# Reshaping an antibody interface with a DUF2283 protein

A glutamate on one strand of this target meets a leucine and a lysine from the antibody's third heavy-chain loop, amid a patchwork of charged and nonpolar side chains. The target is a DUF2283 domain-containing protein from a marine sediment metagenome.

Target sequence: MKISYDTLAKAVYIELEKTRVAKTKEFAPEVFLDFDYKGELIGVELLNPGTLYLRKIAKTFHKPELARVHPRVIAEKAYV

Starting antibody Fv: VH: QVQLVQSGAEVKKPGASVKLSCKASGYTFTDYYMHWVRQAPGQSLEWLGWIDTEDGDTQYSQKFQDRVTITRDTSARTSYMELSSLRSGDTAVYFCARDHRYLKPRKLAYWGKGTLVTVSS VL: DIQMTQSPDSLAVSLGERATINCKSSQSLLDSDIKRNLLAWYQQKPGQPPKVLIYWASSRQSGVPDRFSASGSGTDFTLTISSLQAADVAVYYCHQSLSSRWTFGQGTKVEIK

The predicted pose of the binder on its target:
Amino acid sequence: MKISYDTLAKAVYIELEKTRVAKTKEFAPEVFLDFDYKGELIGVELLNPGTLYLRKIAKTFHKPELARVHPRVIAEKAYV
Amino acid sequence: QVQLVQSGAEVKKPGASVKLSCKASGYTFTDYYMHWVRQAPGQSLEWLGWIDTEDGDTQYSQKFQDRVTITRDTSARTSYMELSSLRSGDTAVYFCARDHRYLKPRKLAYWGKGTLVTVSS
Amino acid sequence: DIQMTQSPDSLAVSLGERATINCKSSQSLLDSDIKRNLLAWYQQKPGQPPKVLIYWASSRQSGVPDRFSASGSGTDFTLTISSLQAADVAVYYCHQSLSSRWTFGQGTKVEIK
């Protein structure tokens, strides 16, 4: 799992798999999900980042690693 | 801090080629596409193309596809743009700008300062 | 390539008055996956690179003043400066990213009357 933060955009991308994106859906306002051709969740985008939806996404798509992303990890990436 | 440092001004004759560089620092180079955009004096912005800095895949504008080549050197965190068969109409400032490879808002939020290329006989 | 046409080419507006810039694309800019129009607005001041103001047709970039707003969908888009300031003298470009081959409009020069 790789986390990329764009400090100018104040957005976070969480890469679960390095595969081609087949479809993107807006899960919630400013929260986007990328899926591969098999329908597996491969990436999560958070605009104006917060962790509010990560637990729900983790449960819905069976990706428990998302529920363990700590708010401090998001904040620390903002300073790199 | 994020920086895009572009190479110095160039003076070329018609028929020559020019190769410009854009060195990135302060961020993960392979997380961003690099775009090249030019602007002739007093004229509109013209998008030239982008490169995927991770795998080297490119896309070019239809107008320039026969004359432009965009490359990168990942270890140097540098993108290059080469324009061949120069003519006086290619006199312009050439910008590099980054675009996050994953984020859904596709936009050029950070630009280099530009490189002036002058083509004169 | 998707053609982007702005109007007017230039605009002179008194300080504190409203400036309105239009952009028309040769095809719809609506992305069917994310349900957003992939239209952005850029400001360019003399001697500077462009600065993004608006993305997704109407979303203001962080740090851009509230007097900048934008609307539109499909093929017709508008940028509005509600109360023009001296700092807003610039050329404004619309831009599409729906295609992998990006295009800019020809630009609209905004000056103080």

All structures and binding effects here come from computation, not experiment. H: and L: mark the antibody's heavy and light chains, each numbered sequentially, and unprefixed residues belong to the target. Each design modifies the reference, the best sequence up to that point, initially the starting Fv.

## Design 1: H:L103->M, L:I34->P

H:L103, in CDR-H3, rests against A11 and that glutamate, E45. L:I34, in CDR-L1, lies on T24 and F32.

In this model, the pair appears to leave the binder much worse at binding the target. No reliable complex emerges. Methionine is more flexible than leucine and proline constrains the backbone, so either could disturb a nonpolar fit.

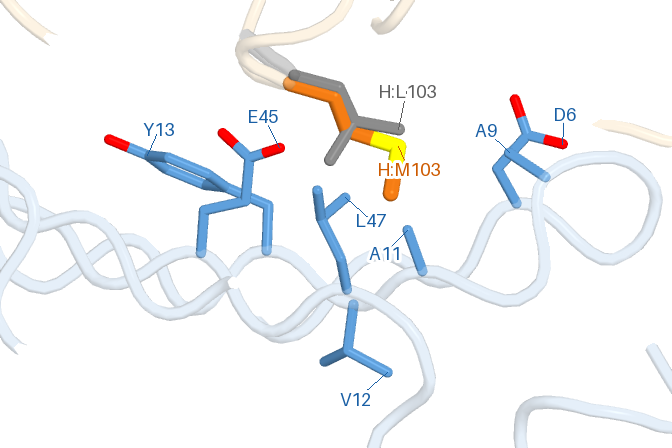
H:L103->M overlaid on the reference pose near A11, Y13 and E45, with the old side chain gray, the new one orange and target residues blue. Each close-up shows one of several predicted models, with close polar atoms joined by dashes; the discussion ignores those that don't recur across predictions.

## Design 2: H:D31->E, H:K104->R, H:P105->I, L:Y55->E

H:D31, in CDR-H1, pairs with K2 and hydrogen-bonds to S4. H:K104 lies along T24 and F32, forms salt bridges with D34 and E45, and also hydrogen-bonds to E45 through its backbone. H:P105 touches L47, and framework residue L:Y55 grazes E30.

This variant is predicted to lose much of its affinity, and its placement is uncertain. Keeping a charge may not suffice when its geometry changes, and L:E55 could repel E30.

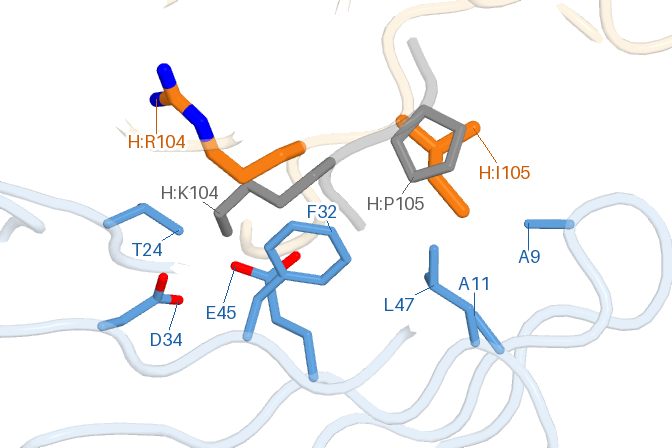
H:K104->R and H:P105->I with F32, D34, E45 and L47.

## Design 3: H:Y102->K, L:D33->Y, L:I34->V, L:R36->L

H:Y102 leans on Y13 and hydrogen-bonds to E15. In CDR-L1, L:D33 binds K23 and the T24 backbone, L:I34 covers T24 and F32, and L:R36 pairs with E26.

With these replacements in place, predicted binding is far weaker than for the reference. The model cannot settle on an arrangement, plausibly because CDR-L1 gives up charges that complement the target.

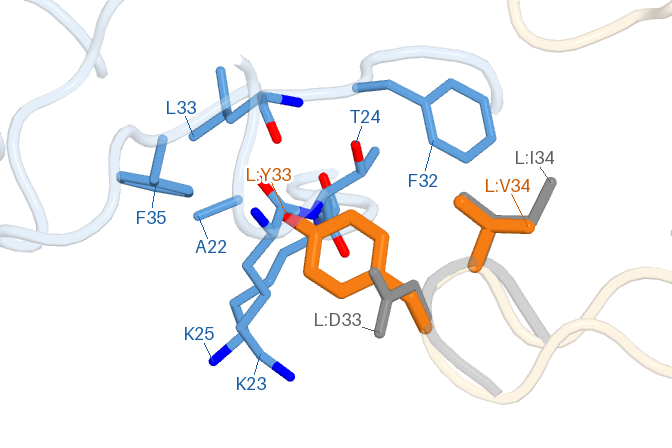
L:D33->Y and L:I34->V overlaid on the reference pose beside K23, T24 and F32.

## Design 4: H:R98->W, H:K104->N

These CDR-H3 residues both face acids: H:R98 pairs with D6, and H:K104 with D34 and E45.

Applied to this binder, the replacements yield a much looser binder in the prediction, without a trustworthy bound structure. Neutral side chains cannot form those salt bridges, and asparagine lacks lysine's reach.

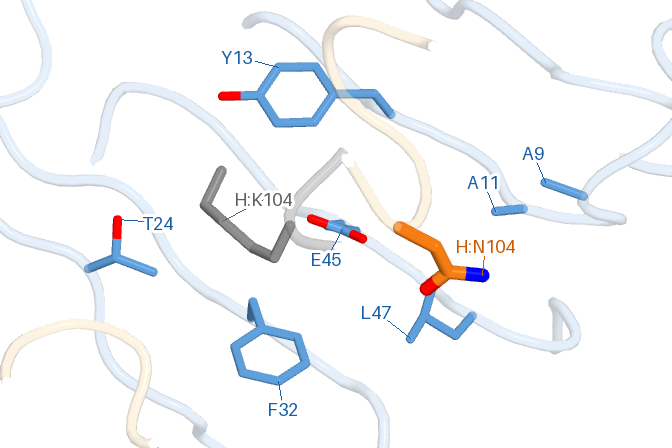
H:K104->N overlaid on the reference pose near T24, F32 and E45.

## Design 5: H:Y32->P, H:A109->P

H:Y32, in CDR-H1, sits against D6 and hydrogen-bonds to it. H:A109, late in CDR-H3, brushes L8.

Within the binder, these changes sharply decrease computed affinity. The binding mode is unresolved. Proline cannot supply tyrosine's hydrogen bond and may distort either loop.

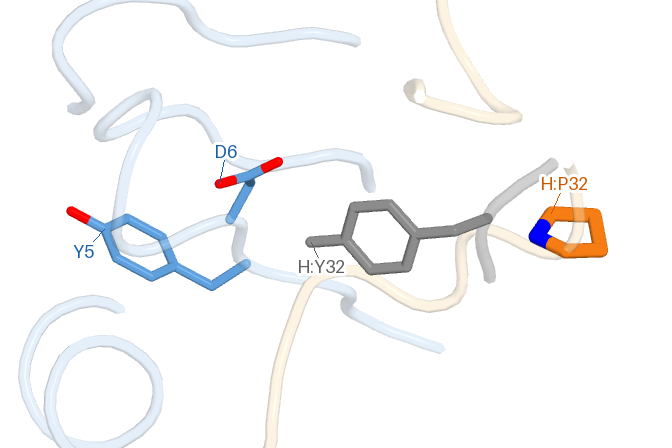
H:Y32->P overlaid on the reference pose beside Y5 and D6.

## Design 6: H:Y102->I, H:A109->H

Isoleucine replaces the tyrosine contacting Y13 and E15, while histidine replaces the alanine beside L8.

In this model, the binder appears far worse at binding, and no dependable complex forms. Isoleucine's branching near the backbone may fit poorly, or polar histidine may not suit L8.

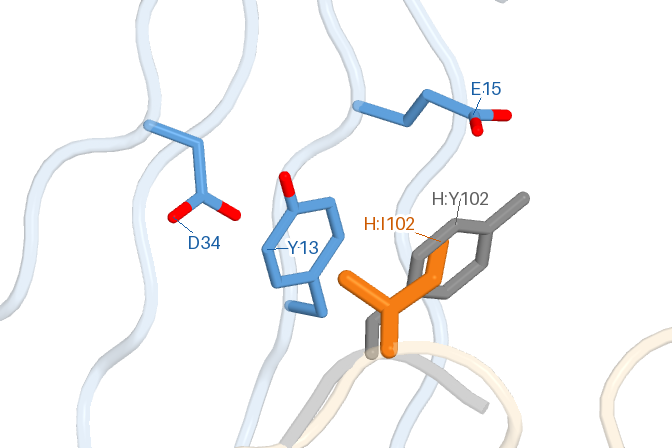
H:Y102->I with Y13, E15 and D34.

## Design 7: H:Y102->A, H:K104->H

These replacements shorten the side chain facing Y13 and E15 and exchange the lysine that bridges D34 and E45.

The variant loses predicted affinity. H:A102 still touches Y13 but no longer bonds to E15. H:H104 hydrogen-bonds to T24 and E45, yet the salt bridges and F32 contact disappear. A short, mostly neutral ring is probably a poor substitute for lysine between acids.

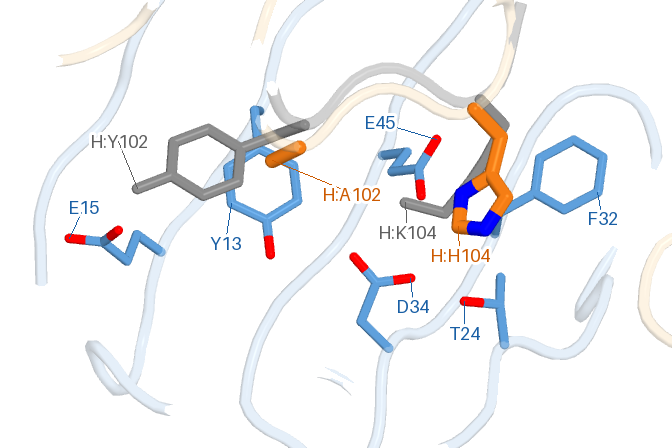
H:K104->H and H:Y102->A with Y13, T24, D34 and E45.

## Design 8: H:D31->S, L:D33->F

Each aspartate pairs with a target lysine: H:D31 with K2, and L:D33 with K23.

With both replaced, modelled binding is much weaker than for the reference, and the antibody's position is unclear. Losing charge pairs on separate parts of the site is a likely cause.

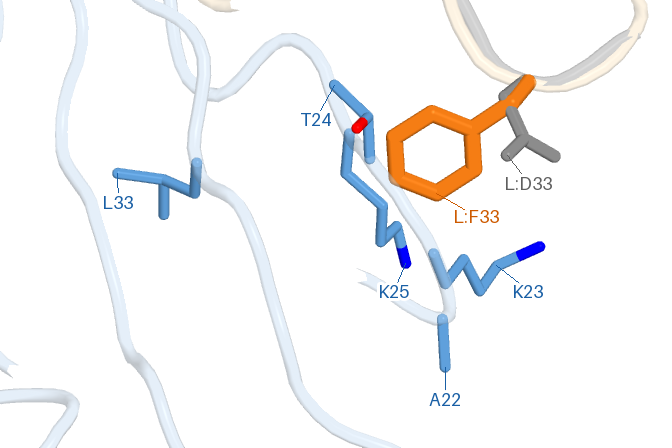
L:D33->F overlaid on the reference pose near K23, T24 and K25.

## Design 9: H:P105->Q, L:S62->N

H:P105 rests on L47, while L:S62, in CDR-L2, only skims K10.

These replacements yield a much tighter predicted binder, which becomes the reference. H:Q105 lies against A9 and hydrogen-bonds to its backbone, and L:N62 settles against K10. Elsewhere, H:D31 gains a salt bridge to K18 but approaches like-charged E15, H:D55 pairs with R20, and H:R98 releases D6. Glutamine offers hydrogen bonding and backbone freedom that proline lacks, which may help, although neither replacement is tested alone.

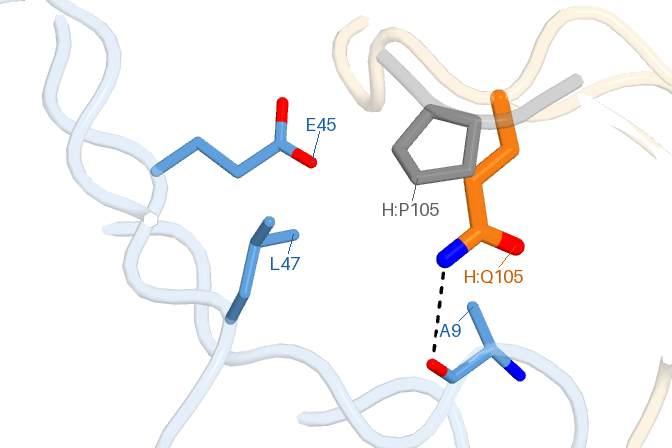
H:P105->Q with A9, E45 and L47.

## Design 10: H:E54->R, H:Y102->V, L:D33->W, L:I34->H

H:E54, in CDR-H2, pairs with K18, and H:Y102 contacts Y13 and E15. In this reference, L:D33 binds K25 and the E26 backbone, while L:I34 still covers T24 and F32.

Together, the changes greatly decrease computed affinity, leaving no credible docking. Arginine may repel K18, and CDR-L1 sacrifices both an acid and a nonpolar contact residue.

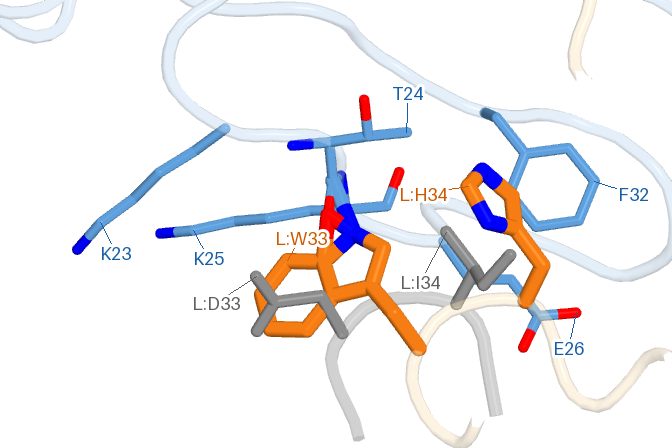
L:D33->W and L:I34->H with T24, K25, E26 and F32.

## Design 11: H:D55->S, H:Y102->L, H:A109->L, L:N62->S

H:D55, in CDR-H2, pairs with R20. H:Y102 meets Y13 and E15, H:A109 touches L8, and L:N62, reverting here to serine, touches K10.

In this model, the binder appears better at binding, and all four replacements carry forward. H:L102 lies against Y13 and E15 without a hydrogen bond, H:L109 reaches both L8 and A9, and L:S62 hydrogen-bonds to K10. H:S55 lets go of the target, H:R98 regains D6, and H:D31 moves away from E15. Fuller nonpolar contact and reduced repulsion may explain the gain. Evidently the design can do without tyrosine's hydroxyl and the R20 pairing.

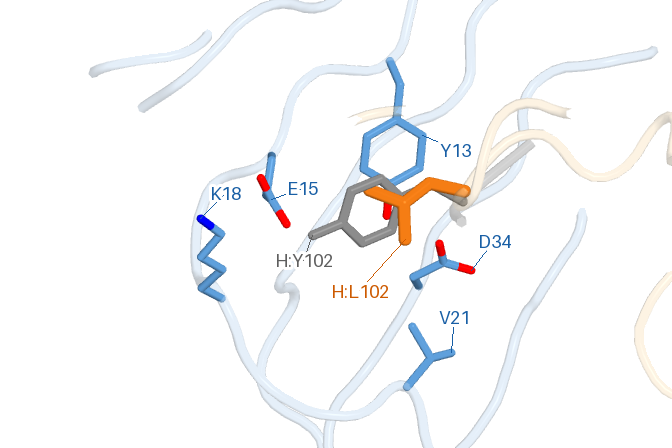
H:Y102->L with Y13, E15 and K18.

## Design 12: H:L109->I, L:Y55->L, L:W56->F

H:L109 covers L8 and A9. L:Y55 lightly touches E30 and L47, and L:W56, in CDR-L2, rests against E30 and F32.

This variant is expected to lose considerable affinity. H:I109 retains leucine's contacts, but L:L55 disengages and L:F56 keeps only F32. The salt bridges from H:K104 to E45 and L:D33 to K23 also vanish. The smaller light-chain side chains may support the surrounding interface less well.

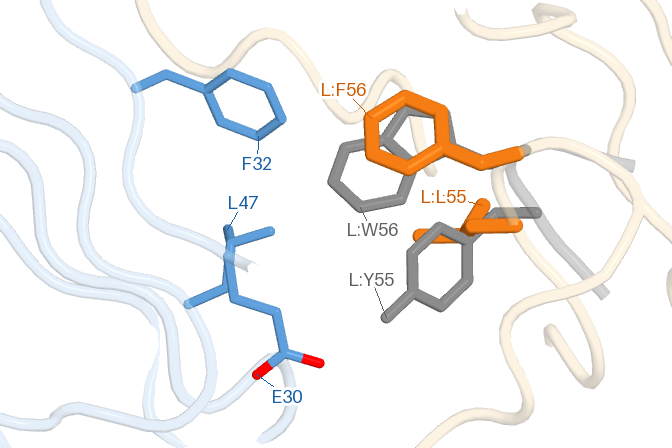
L:W56->F and L:Y55->L with E30, F32 and L47.

## Design 13: H:D31->V, H:L102->Y, H:K104->E

H:D31 binds K2 and S4, H:L102 lies on Y13 and E15, and H:K104 bridges D34 and E45.

With these replacements in place, predicted binding is far weaker than for the reference, and no convincing complex is found. Earlier references accommodate H:Y102, so suspicion falls on the lost K2 pairing and on placing glutamate between acids.

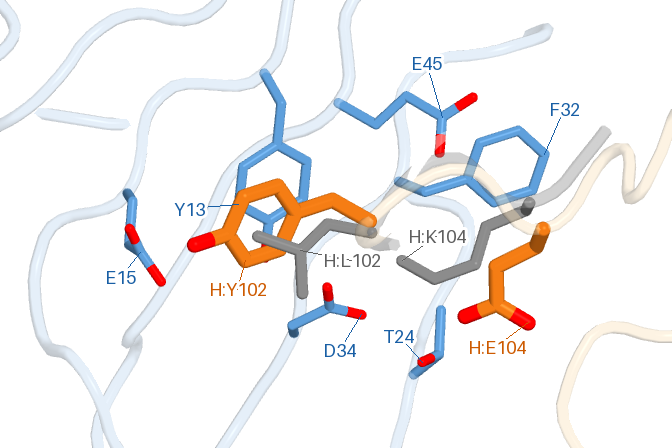
H:K104->E and H:L102->Y overlaid on the reference pose near Y13, D34 and E45.

## Design 14: H:Y32->W, L:R36->N, L:S62->G

H:Y32 hydrogen-bonds to D6, L:R36 pairs with E26, and L:S62 hydrogen-bonds to K10.

Applied together, the replacements yield a far looser binder in the model. H:W32 touches D6 without bonding to it, and neither L:N36 nor L:G62 holds a lasting contact. H:Y110 gains hydrogen bonds to D6 and the L8 backbone, apparently too little to offset the lost polar interactions.

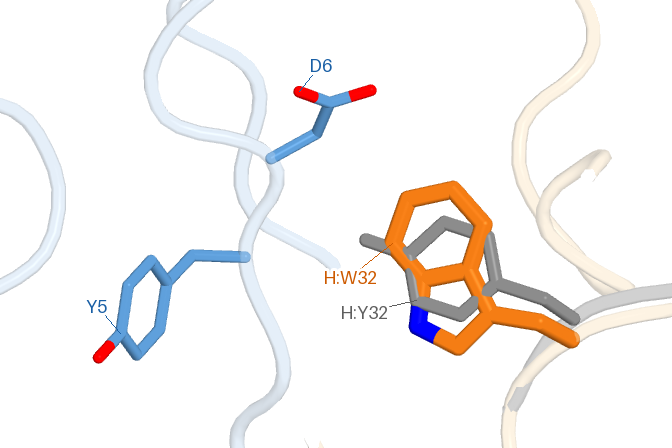
H:Y32->W with Y5 and D6.

## Design 15: H:Y32->S, H:L103->F, H:L109->A

H:Y32 binds D6, H:L103 nestles among D6, A11, Y13 and E45, and H:L109 covers L8 and A9.

These changes markedly decrease predicted affinity. H:F103 extends its contacts to A9 and V12, but H:S32 leaves D6 and H:A109 reaches only L8. The hydrogen bonds from H:H100 to S4 and L:S62 to K10 also go. The larger ring may displace its neighbours while the shortened side chains leave gaps, so touching more residues need not help.

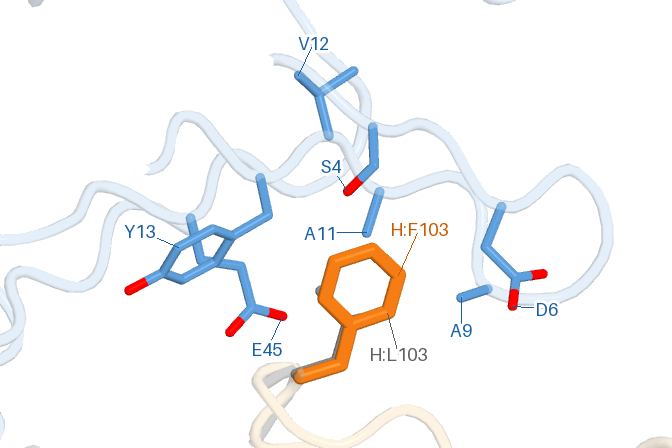
H:L103->F with D6, A9, A11, V12, Y13 and E45.

## Design 16: H:D99->N, H:R106->K, L:D31->N

H:D99 and H:R106 sit in CDR-H3, and L:D31 in CDR-L1. None has a persistent contact with the target.

In this model, the replacements appear to leave the binder better at binding, and it becomes the reference. The new residues also stay clear of the target, and L:Q61 loses a hydrogen bond to the L8 backbone. Contacts do not explain the gain, though altered loop shape or reduced negative charge might.

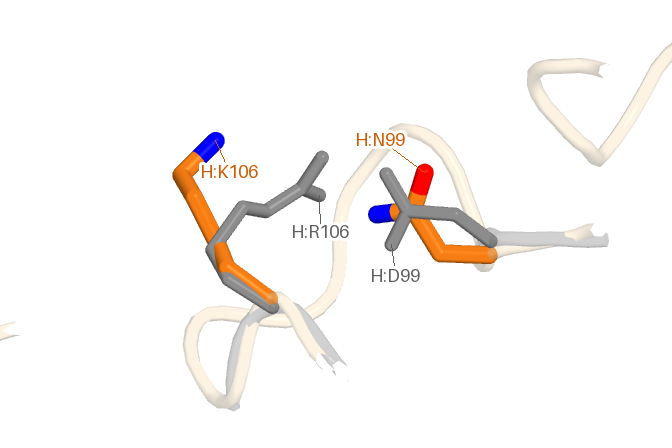
H:D99->N and H:R106->K, with no target residue close enough to draw.

## What this target wants

Design 16 is the best overall, with a confidently modelled interface and far stronger predicted binding than the start. It carries H:D55->S, H:D99->N, H:Y102->L, H:P105->Q, H:R106->K, H:A109->L and L:D31->N.

Final sequence: VH: QVQLVQSGAEVKKPGASVKLSCKASGYTFTDYYMHWVRQAPGQSLEWLGWIDTESGDTQYSQKFQDRVTITRDTSARTSYMELSSLRSGDTAVYFCARNHRLLKQKKLLYWGKGTLVTVSS VL: DIQMTQSPDSLAVSLGERATINCKSSQSLLNSDIKRNLLAWYQQKPGQPPKVLIYWASSRQSGVPDRFSASGSGTDFTLTISSLQAADVAVYYCHQSLSSRWTFGQGTKVEIK

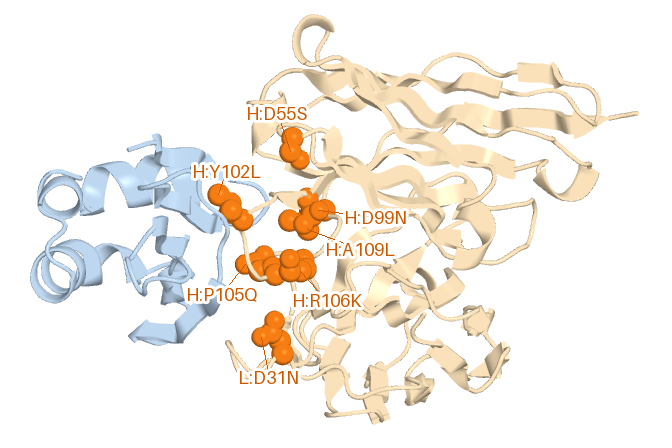
The final complex, with the target pale blue, the binder pale orange and side chains that differ from the start as orange spheres.

The predictions favor a CDR-H3 with lysine at H:104, reaching past T24 and F32 to D34 and E45, and leucines at H:102, H:103 and H:109 against Y13, A11, L8 and A9. Glutamine at H:105 accompanies the large gain, although its A9 bond does not persist.

Around this core, they favor complementary charges: acidic H:D31, H:E54 and L:D33 facing K2, K18 and K23, and basic H:R98, H:R101 and L:R36 facing D6, E15 and E26. H:Y32, H:H100 and L:S62 supply hydrogen bonds to D6, S4 and K10, while L:I34 and the broad ring of L:W56 cover F32.

The predictions disfavor neutralizing or reversing those charges, replacing H:K104, adding prolines to the contact loops, and shrinking L:Y55 and L:W56. Because every design combines replacements, these preferences are inferences, and no single replacement has an isolated effect.